Stepwise mutation of a minibinder against a DUF2384 domain-containing protein

The target was a DUF2384 domain-containing protein from Gammaproteobacteria.

Target sequence: MAVAANILPAYADPATRFGSEPKRLARLMELNVPREFDDVALARQVANGLPTTVVIAFARLLGRSRVIGLMIPEATYRRLRKEGKPLPREHSERIYEVGRVLDFLAQVYHGDLDRMVDFLSGPHPLLGGETPFDMARSSSAGAEAVLNLLRRAAAGVPV

Starting minibinder sequence: MSKEKAEKVMEEIRKAMEEYKKEGIPFVKAFYKLPNKLEKVGKRYGATQEDIDELEFRVYEELLELYRQ

Structure prediction before any mutation:
């Protein structure tokens, strides 16, 4: 029973321009943020630790198995959820980096979650045969490589 | 798990959500309280861990909708 995220339909509306990247990422993460939320505020929240609710928010987009076990160990997630504690910086940063890729994919595919997930799941020759998801979740450099690939595709450069 | 049993589980969970909201419990704290409740209620109706994991998505979505009101 996959349920689409609230923000994805907004990416499909060509008449809608909805906010800066920090605000779009906050909406993908389903965070409650003030109206003057910017990149510095987002960076601070990632450094301090995102709430465990973002794990569920991303699991709704990507499926539980891509998030729990791969982006954060299951035992860590369950413990932090029960304790009411934020995610460690390490896992928060992984979520943030994958979120950047998701935001760009949603712009490219107009919020079509199936096409976004298809891209994330397919081994890509320009990523050394790794999937974009595995590349993005592994390091900030990996997420940037995926973003660069997407930027070239969006600019019409052969990829 | 049958659709009928899943709805009975969710009915009990909604009552807890309404109580948390009336008590002024913030969304993230209510979210932290619900996993234990969902596990106990779900197991009374024969839910497996997979059933509970799937219902967690419904619980999160309904809690979020309730708190947006």
């Amino acid at each position: 029973m996959a349920v689409a995220a609230n923000i994805l339909p907004a990416y499909a509306d060509p008449a809608t321009r909805f906010g800066s990247e920090p605000k779009r990422l906050a909406r993908l993460m389903e965070l409650n943020v003030p109206r003057e939320f910017d990149d510095v505020a987002l960076a601070r929240q990632v450094a301090n630790g995102l709430p465990t609710t973002v794990v569920i928010a991303f699991a709704r987009l990507l499926g539980r198995s891509r998030v729990i076990g791969l982006m954060i160990p299951e035992a860590t997630y369950r413990r932090l959820r029960k304790e009411g504690k934020p995610l460690p910086r390490e896992h928060s940063e992984r979520i943030y980096e994958v979120g950047r890729v998701l935001d760009f994919l949603a712009q490219v595919y107009h919020g079509d979650l199936d096409r976004m997930v298809d891209f994330l799941s397919g081994p890509h020759p320009l990523l050394g045969g790794e999937t974009p998801f595995d590349m993005a979740r592994s390091s900030s450099a990996g997420a940037e490589a995926v973003l660069n690939l997407l930027r070239r595709a969006a600019a019409g450069v052969p990829v | 798990m049958s659709k009928e049993k899943a709805e009975k589980v969710m009915e009990e969970i909604r009552k807890a959500m309404e109580e948390y909201k009336k008590e002024g419990i913030p969304f993230v704290k209510a979210f932290y309280k619900l996993p234990n409740k969902l596990e106990k209620v779900g197991k009374r109706y024969g839910a497996t861990q997979e059933d509970i994991d799937e219902l967690e998505f419904r619980v999160y979505e309904e809690l979020l909708e309730l708190y947006r009101q």

All structures were predicted, and every binding outcome was inferred from them rather than measured.

Step 1. Mutating binder phenylalanine 31 to tyrosine in helix 2 and glutamine 49 to tryptophan in helix 3 was predicted to impair binding. Neither the starting design nor the variant could be placed reliably on the target, so no contacts explained the difference. The starting design remained the parent, the design on which the next step was built.

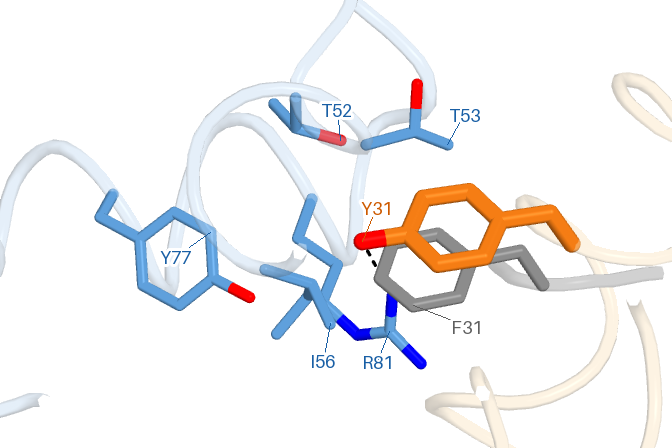
Binder phenylalanine 31 to tyrosine, with the old side chain in gray, the new one in orange and target Thr52, Thr53, Ile56, Tyr77 and Arg81 in blue. Each close-up shows one of several predicted models, with close polar atoms joined by dashes; the discussion ignores those that don't recur across predictions.

Step 2. Proline 35 to tryptophan, in binder helix 2, was predicted to boost binding greatly. The binder now adopted a well-defined pose, with Trp35 lying against target Arg81. Removing proline may have regularized the helix, while the indole offered a broad face suited to an arginine side chain. This variant became the parent.

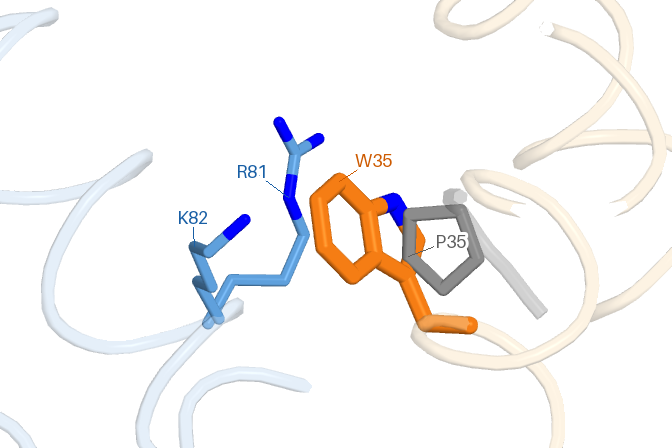
Binder proline 35 to tryptophan, with target Arg81 and Lys82.

Step 3. Together, isoleucine 13 to leucine in binder helix 1 and phenylalanine 57 to methionine in helix 3 were predicted to be advantageous. Residue 13 made no persistent target contact in either form. Met57 rested on target Ile56, Ala59 and Arg60, as Phe57 had, while binder Asp53 lost a salt bridge to target Arg81. Flexible methionine may have fitted this surface better than a rigid ring, but neither mutation was tested alone. Both were carried forward.

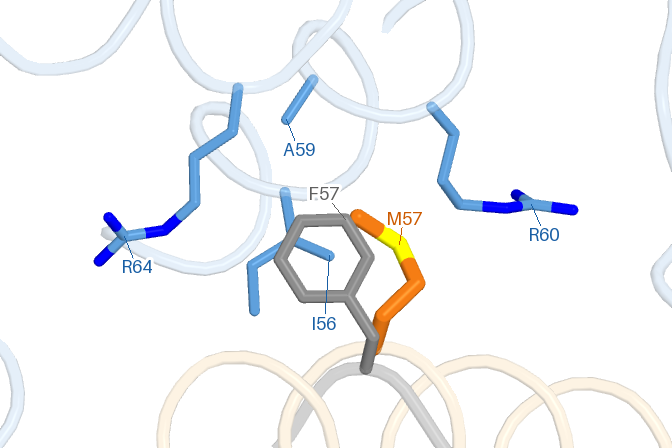
Binder phenylalanine 57 to methionine, with target Ile56, Ala59, Arg60 and Arg64.

Step 4. A binder combining valine 28 to isoleucine in helix 2 with tyrosine 60 to tryptophan in helix 3 greatly underperformed in silico. In the parent, Val28 lay against target Pro51 and Thr53, while Tyr60 hydrogen-bonded to target Glu30 and nestled among Thr53, Ile56 and Arg60. The variant had no reliable pose. Both mutations added bulk, so either might have crowded a close-fitting site, and both were discarded.

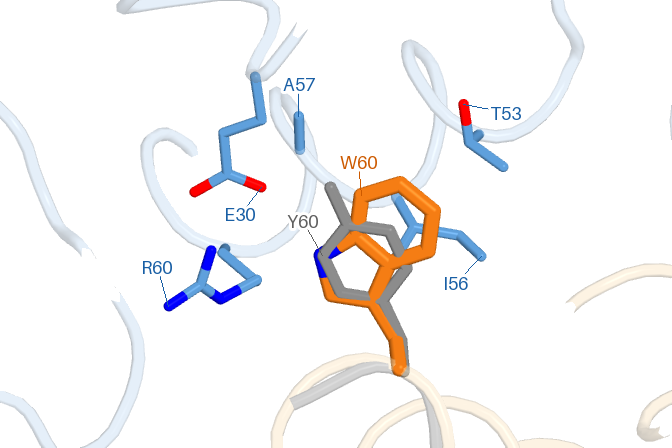
Binder tyrosine 60 to tryptophan, overlaid on the parent's pose, with target Glu30, Thr53, Ile56, Ala57 and Arg60.

Step 5. Leucine 64 to arginine, in binder helix 3, was predicted to diminish binding. Leu64 had packed against target Glu30. Arginine kept that contact and added a salt bridge to Glu30 and a hydrogen bond to its backbone, but it also brought positive charge close to target Arg60. Repulsion, or the cost of accommodating a larger, more polar residue, may have outweighed the new bonds. Leucine was retained.

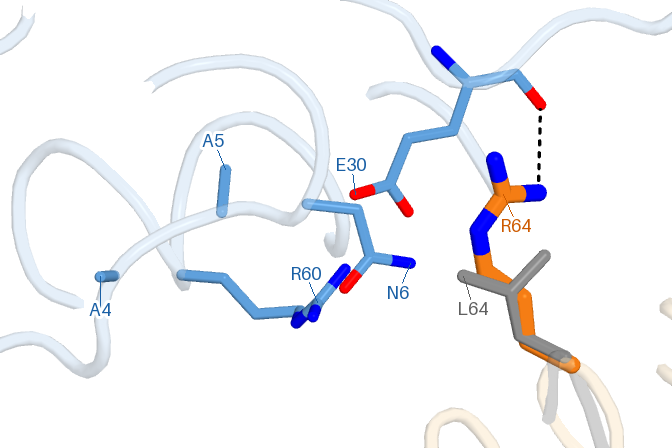
Binder leucine 64 to arginine, with target Ala4, Asn6, Glu30 and Arg60.

Step 6. Glutamate 56 to arginine and glutamate 61 to tyrosine, both in binder helix 3, were jointly predicted to be severely damaging. The parent's Glu56 formed a salt bridge with target Arg81, hydrogen-bonded to Tyr77 and touched Ile56, while binder Glu61 paired with target Arg60. The variant could not be docked with confidence, plausibly because it removed two acids and added a base opposite a positively charged surface. The parent was kept.

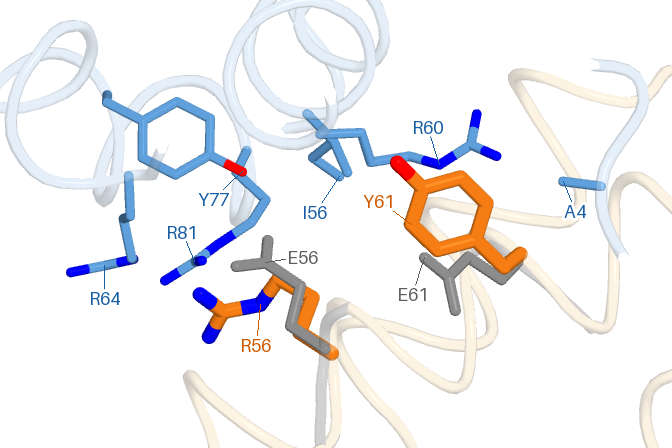
Binder glutamate 56 to arginine and glutamate 61 to tyrosine, overlaid on the parent's pose, with target Arg60, Arg64, Tyr77 and Arg81.

Step 7. Pairing glutamate 56 to glutamine with tyrosine 60 to proline in the binder was predicted to impair binding sharply. The pose changed: Gln56 hydrogen-bonded to target Arg60 instead of Tyr77, and Pro60 lay against target Arg60, Leu61, Leu62 and Gly63. The links to target Arg81 and Glu30 from these positions were gone. Lost charge, a lost aromatic ring and distortion of helix 3 could all have contributed. Neither mutation was kept.

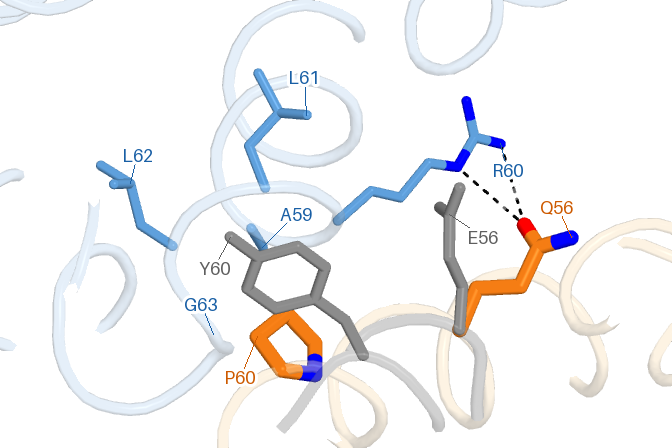
Binder tyrosine 60 to proline and glutamate 56 to glutamine, with the parent overlaid on the variant's pose beside target Ala59 through Gly63.

Step 8. With glutamate 56 to phenylalanine and glutamate 61 to tyrosine, the binder underperformed in silico by a wide margin. No dependable pose remained. Aromatic rings can stack on arginine, but here they apparently could not substitute for the acids that had paired with target Arg81 and Arg60. The parent was unchanged.

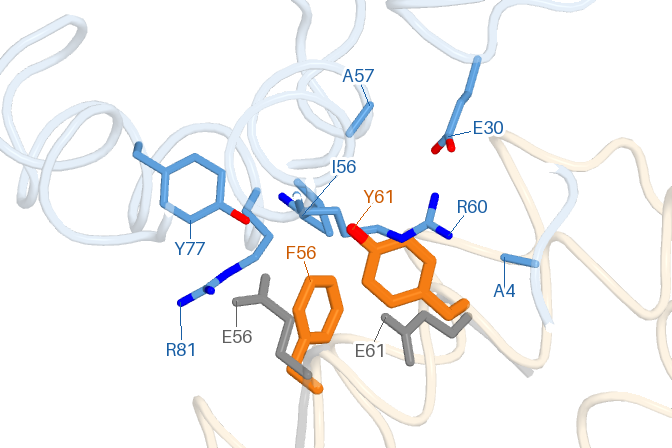
Binder glutamate 56 to phenylalanine and glutamate 61 to tyrosine, overlaid on the parent's pose, with target Ile56, Arg60, Tyr77 and Arg81.

Step 9. The single binder mutation glutamate 56 to aspartate was predicted to diminish binding greatly. Although the charge was preserved, the complex lost its defined arrangement. Aspartate is one methylene shorter, which suggested that the carboxylate needed glutamate's reach to engage target Tyr77 and Arg81. Glutamate was retained.

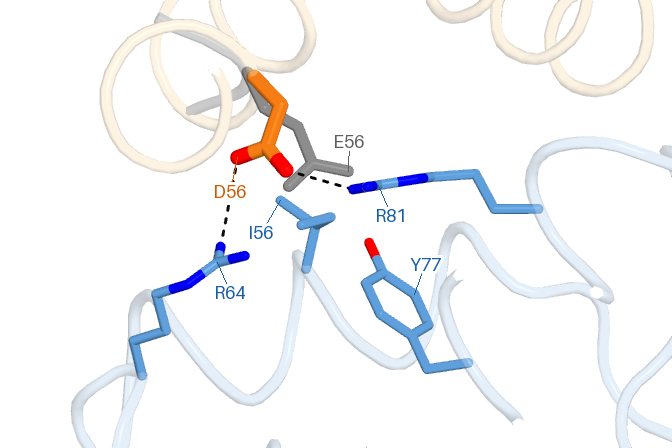
Binder glutamate 56 to aspartate, with target Ile56, Arg64, Tyr77 and Arg81.

Step 10. Mutating binder tryptophan 35 to glutamate and glutamate 56 to tyrosine was predicted to be highly damaging. In the parent, Trp35 leaned on target Arg81 and Lys82, and binder Glu56 paired with the same arginine. The variant found no convincing placement, suggesting that the aromatic and acidic groups around that arginine could not simply trade places. Both mutations were dropped.

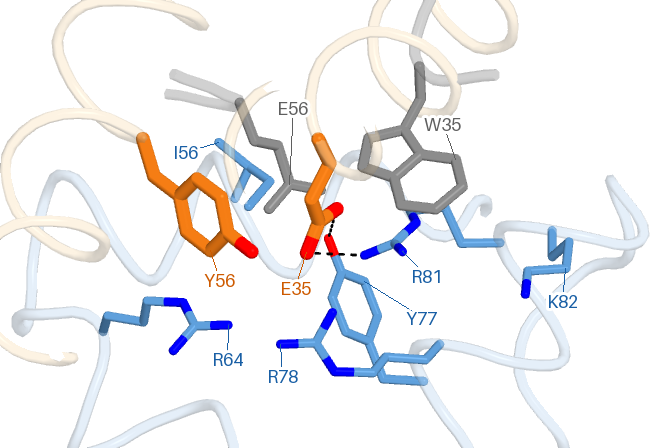
Binder glutamate 56 to tyrosine and tryptophan 35 to glutamate, with target Ile56, Tyr77, Arg81 and Lys82.

Step 11. Glutamate 39 to methionine in binder helix 2, combined with glutamate 65 to serine in helix 3, was predicted to impair binding severely. Glu39 had formed a salt bridge with target Lys82, whereas Met39 made no lasting contact. Glu65 had rested on target Val3, whereas Ser65 only grazed Ala2 and Val3. Binder Asn36 also lost its hydrogen bond to the backbone of target Lys82. A loosened hold on that lysine was a plausible cause, although the mutations were not separated. Neither was adopted.

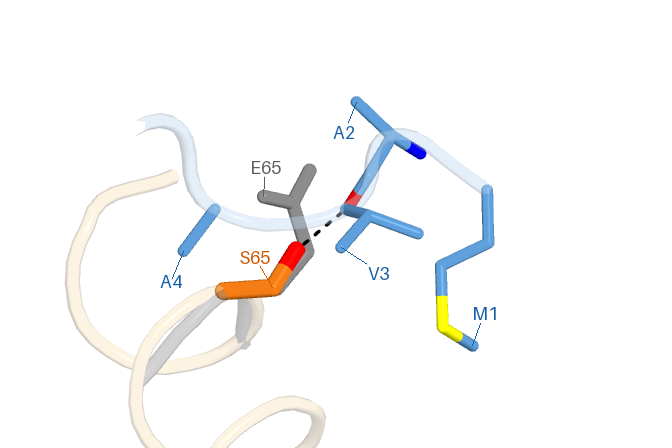
Binder glutamate 65 to serine, with target Met1, Ala2, Val3 and Ala4.

Step 12. A variant carrying phenylalanine 31 to methionine and tyrosine 32 to threonine, both in helix 2, outperformed the parent in silico. Met31 kept contact with target Thr53 but not Ile56, and Thr32 stayed against target Gly84 while giving up tyrosine's hydrogen bonds to target Thr52. Binder Trp35 gained contact with target Thr53 and Ile56, and binder Asn36 packed against target Lys82, which lost its salt bridge to binder Glu39. The two smaller side chains may have let helix 2 settle more closely. Both mutations entered the parent.

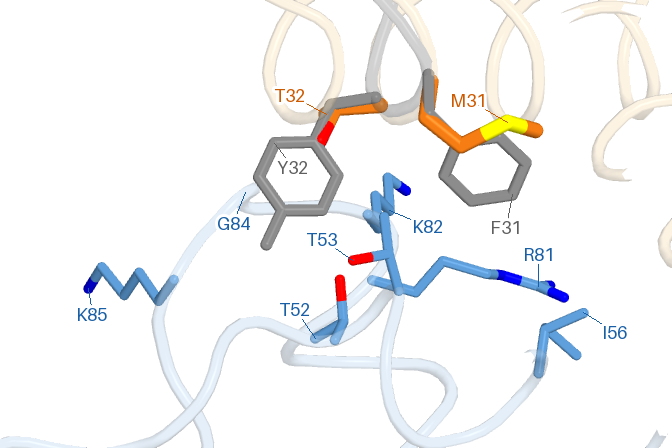
Binder tyrosine 32 to threonine and phenylalanine 31 to methionine, with target Thr52, Thr53, Ile56 and Gly84.

Step 13. Binder glutamate 39 to proline was predicted to be damaging. In the new parent, Glu39 formed a salt bridge with target Arg81, whereas proline had no consistent partner. The missing charge pair probably contributed, perhaps together with strain in helix 2. The mutation was discarded.

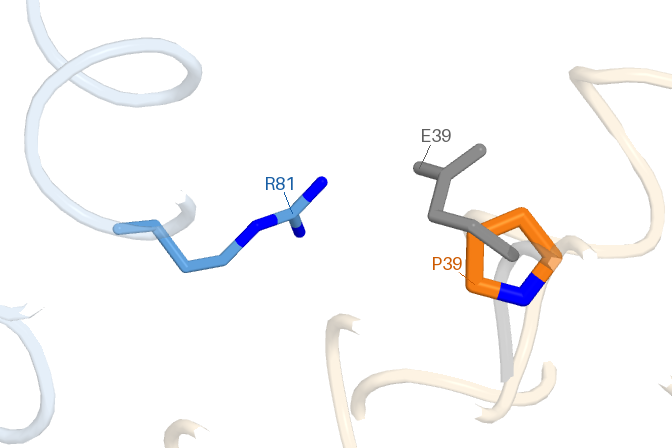
Binder glutamate 39 to proline, with target Arg81.

Step 14. Glutamate 65 to aspartate, near the binder's C terminus, was predicted to be tolerated, with little change either way. Glu65 only brushed target Ala4 in this parent, and Asp65 made no regular contact, so there was apparently little to lose. The parent kept glutamate.

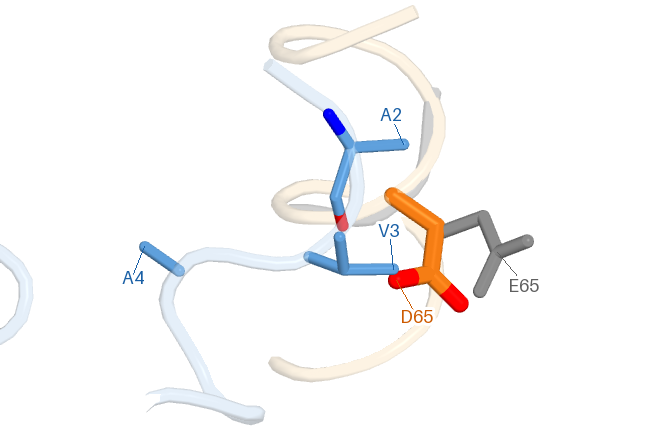
Binder glutamate 65 to aspartate, with target Ala2, Val3 and Ala4.

Step 15. In binder helix 3, aspartate 53 to leucine was predicted to diminish binding sharply. Asp53 had formed salt bridges with target Arg64 and Arg78, despite lying near target Glu74. Leucine merely rested against Arg64. Losing the charge pairs seemed to cost much more than was gained by relieving repulsion from Glu74. Aspartate was retained.

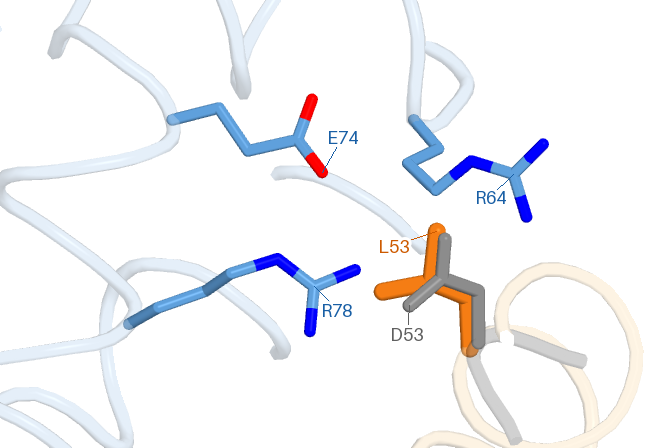
Binder aspartate 53 to leucine, with target Arg64, Glu74 and Arg78.

Step 16. Mutating binder glutamate 61 to valine was predicted to leave binding essentially unchanged. Valine gave up the salt bridge to target Arg60 but still packed against it. That charge pair therefore appeared dispensable, pointing to binder position 56 as the likelier source of the losses in steps 6 and 8, although those used an earlier parent. Valine was not carried forward.

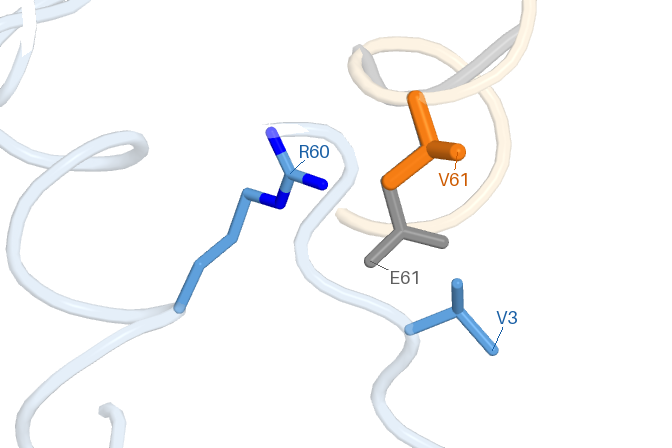
Binder glutamate 61 to valine, with target Val3 and Arg60.

Step 17. The binder carrying leucine 64 to tyrosine underperformed in silico. Leu64 made only glancing contact with target Ala4, Glu30 and Arg60 in this parent, whereas Tyr64 packed against Glu30. These contacts did not clearly explain the decline, although tyrosine, like arginine earlier, was larger and more polar than leucine. The mutation was not kept.

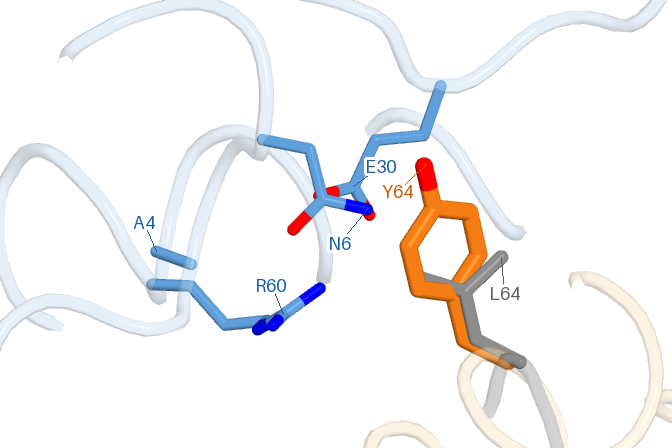
Binder leucine 64 to tyrosine, with target Ala4, Asn6, Glu30 and Arg60.

The best design overall came from step 12. It carried isoleucine 13 to leucine, phenylalanine 31 to methionine, tyrosine 32 to threonine, proline 35 to tryptophan and phenylalanine 57 to methionine. Its interface was confidently modelled, and it greatly outperformed the starting design in silico.

Final minibinder sequence: MSKEKAEKVMEELRKAMEEYKKEGIPFVKAMTKLWNKLEKVGKRYGATQEDIDELEMRVYEELLELYRQ

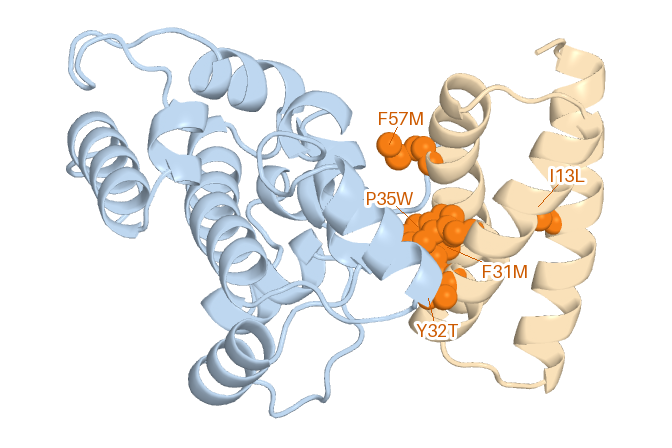
The final complex, with the target in pale blue, the binder in pale orange and side chains that differ from the start as orange spheres.

The predictions favored a binder that covered target Thr53 and Ile56 with aromatic side chains and met the nearby arginines with acids. On binder helix 2, this meant tryptophan at 35 against target Arg81, glutamate at 39 for a salt bridge, and Asn36 bonded to the backbone of target Lys82. Methionine and threonine at 31 and 32 were preferred, as a pair, to aromatics. On helix 3, it meant aspartate at 53 for target Arg64 and Arg78, and the full length of glutamate at 56 for target Arg64, Tyr77 and Arg81. Binder Val28, Met57 and Tyr60 supplied packing, with Tyr60 also hydrogen-bonding to target Glu30, although none was varied alone. Positions 61 and 65 tolerated valine and aspartate, respectively. The predictions disfavored proline in the contacting helices, loss of the acids at 39, 53 or 56, a shorter acid at 56, and larger, more polar replacements for Leu64.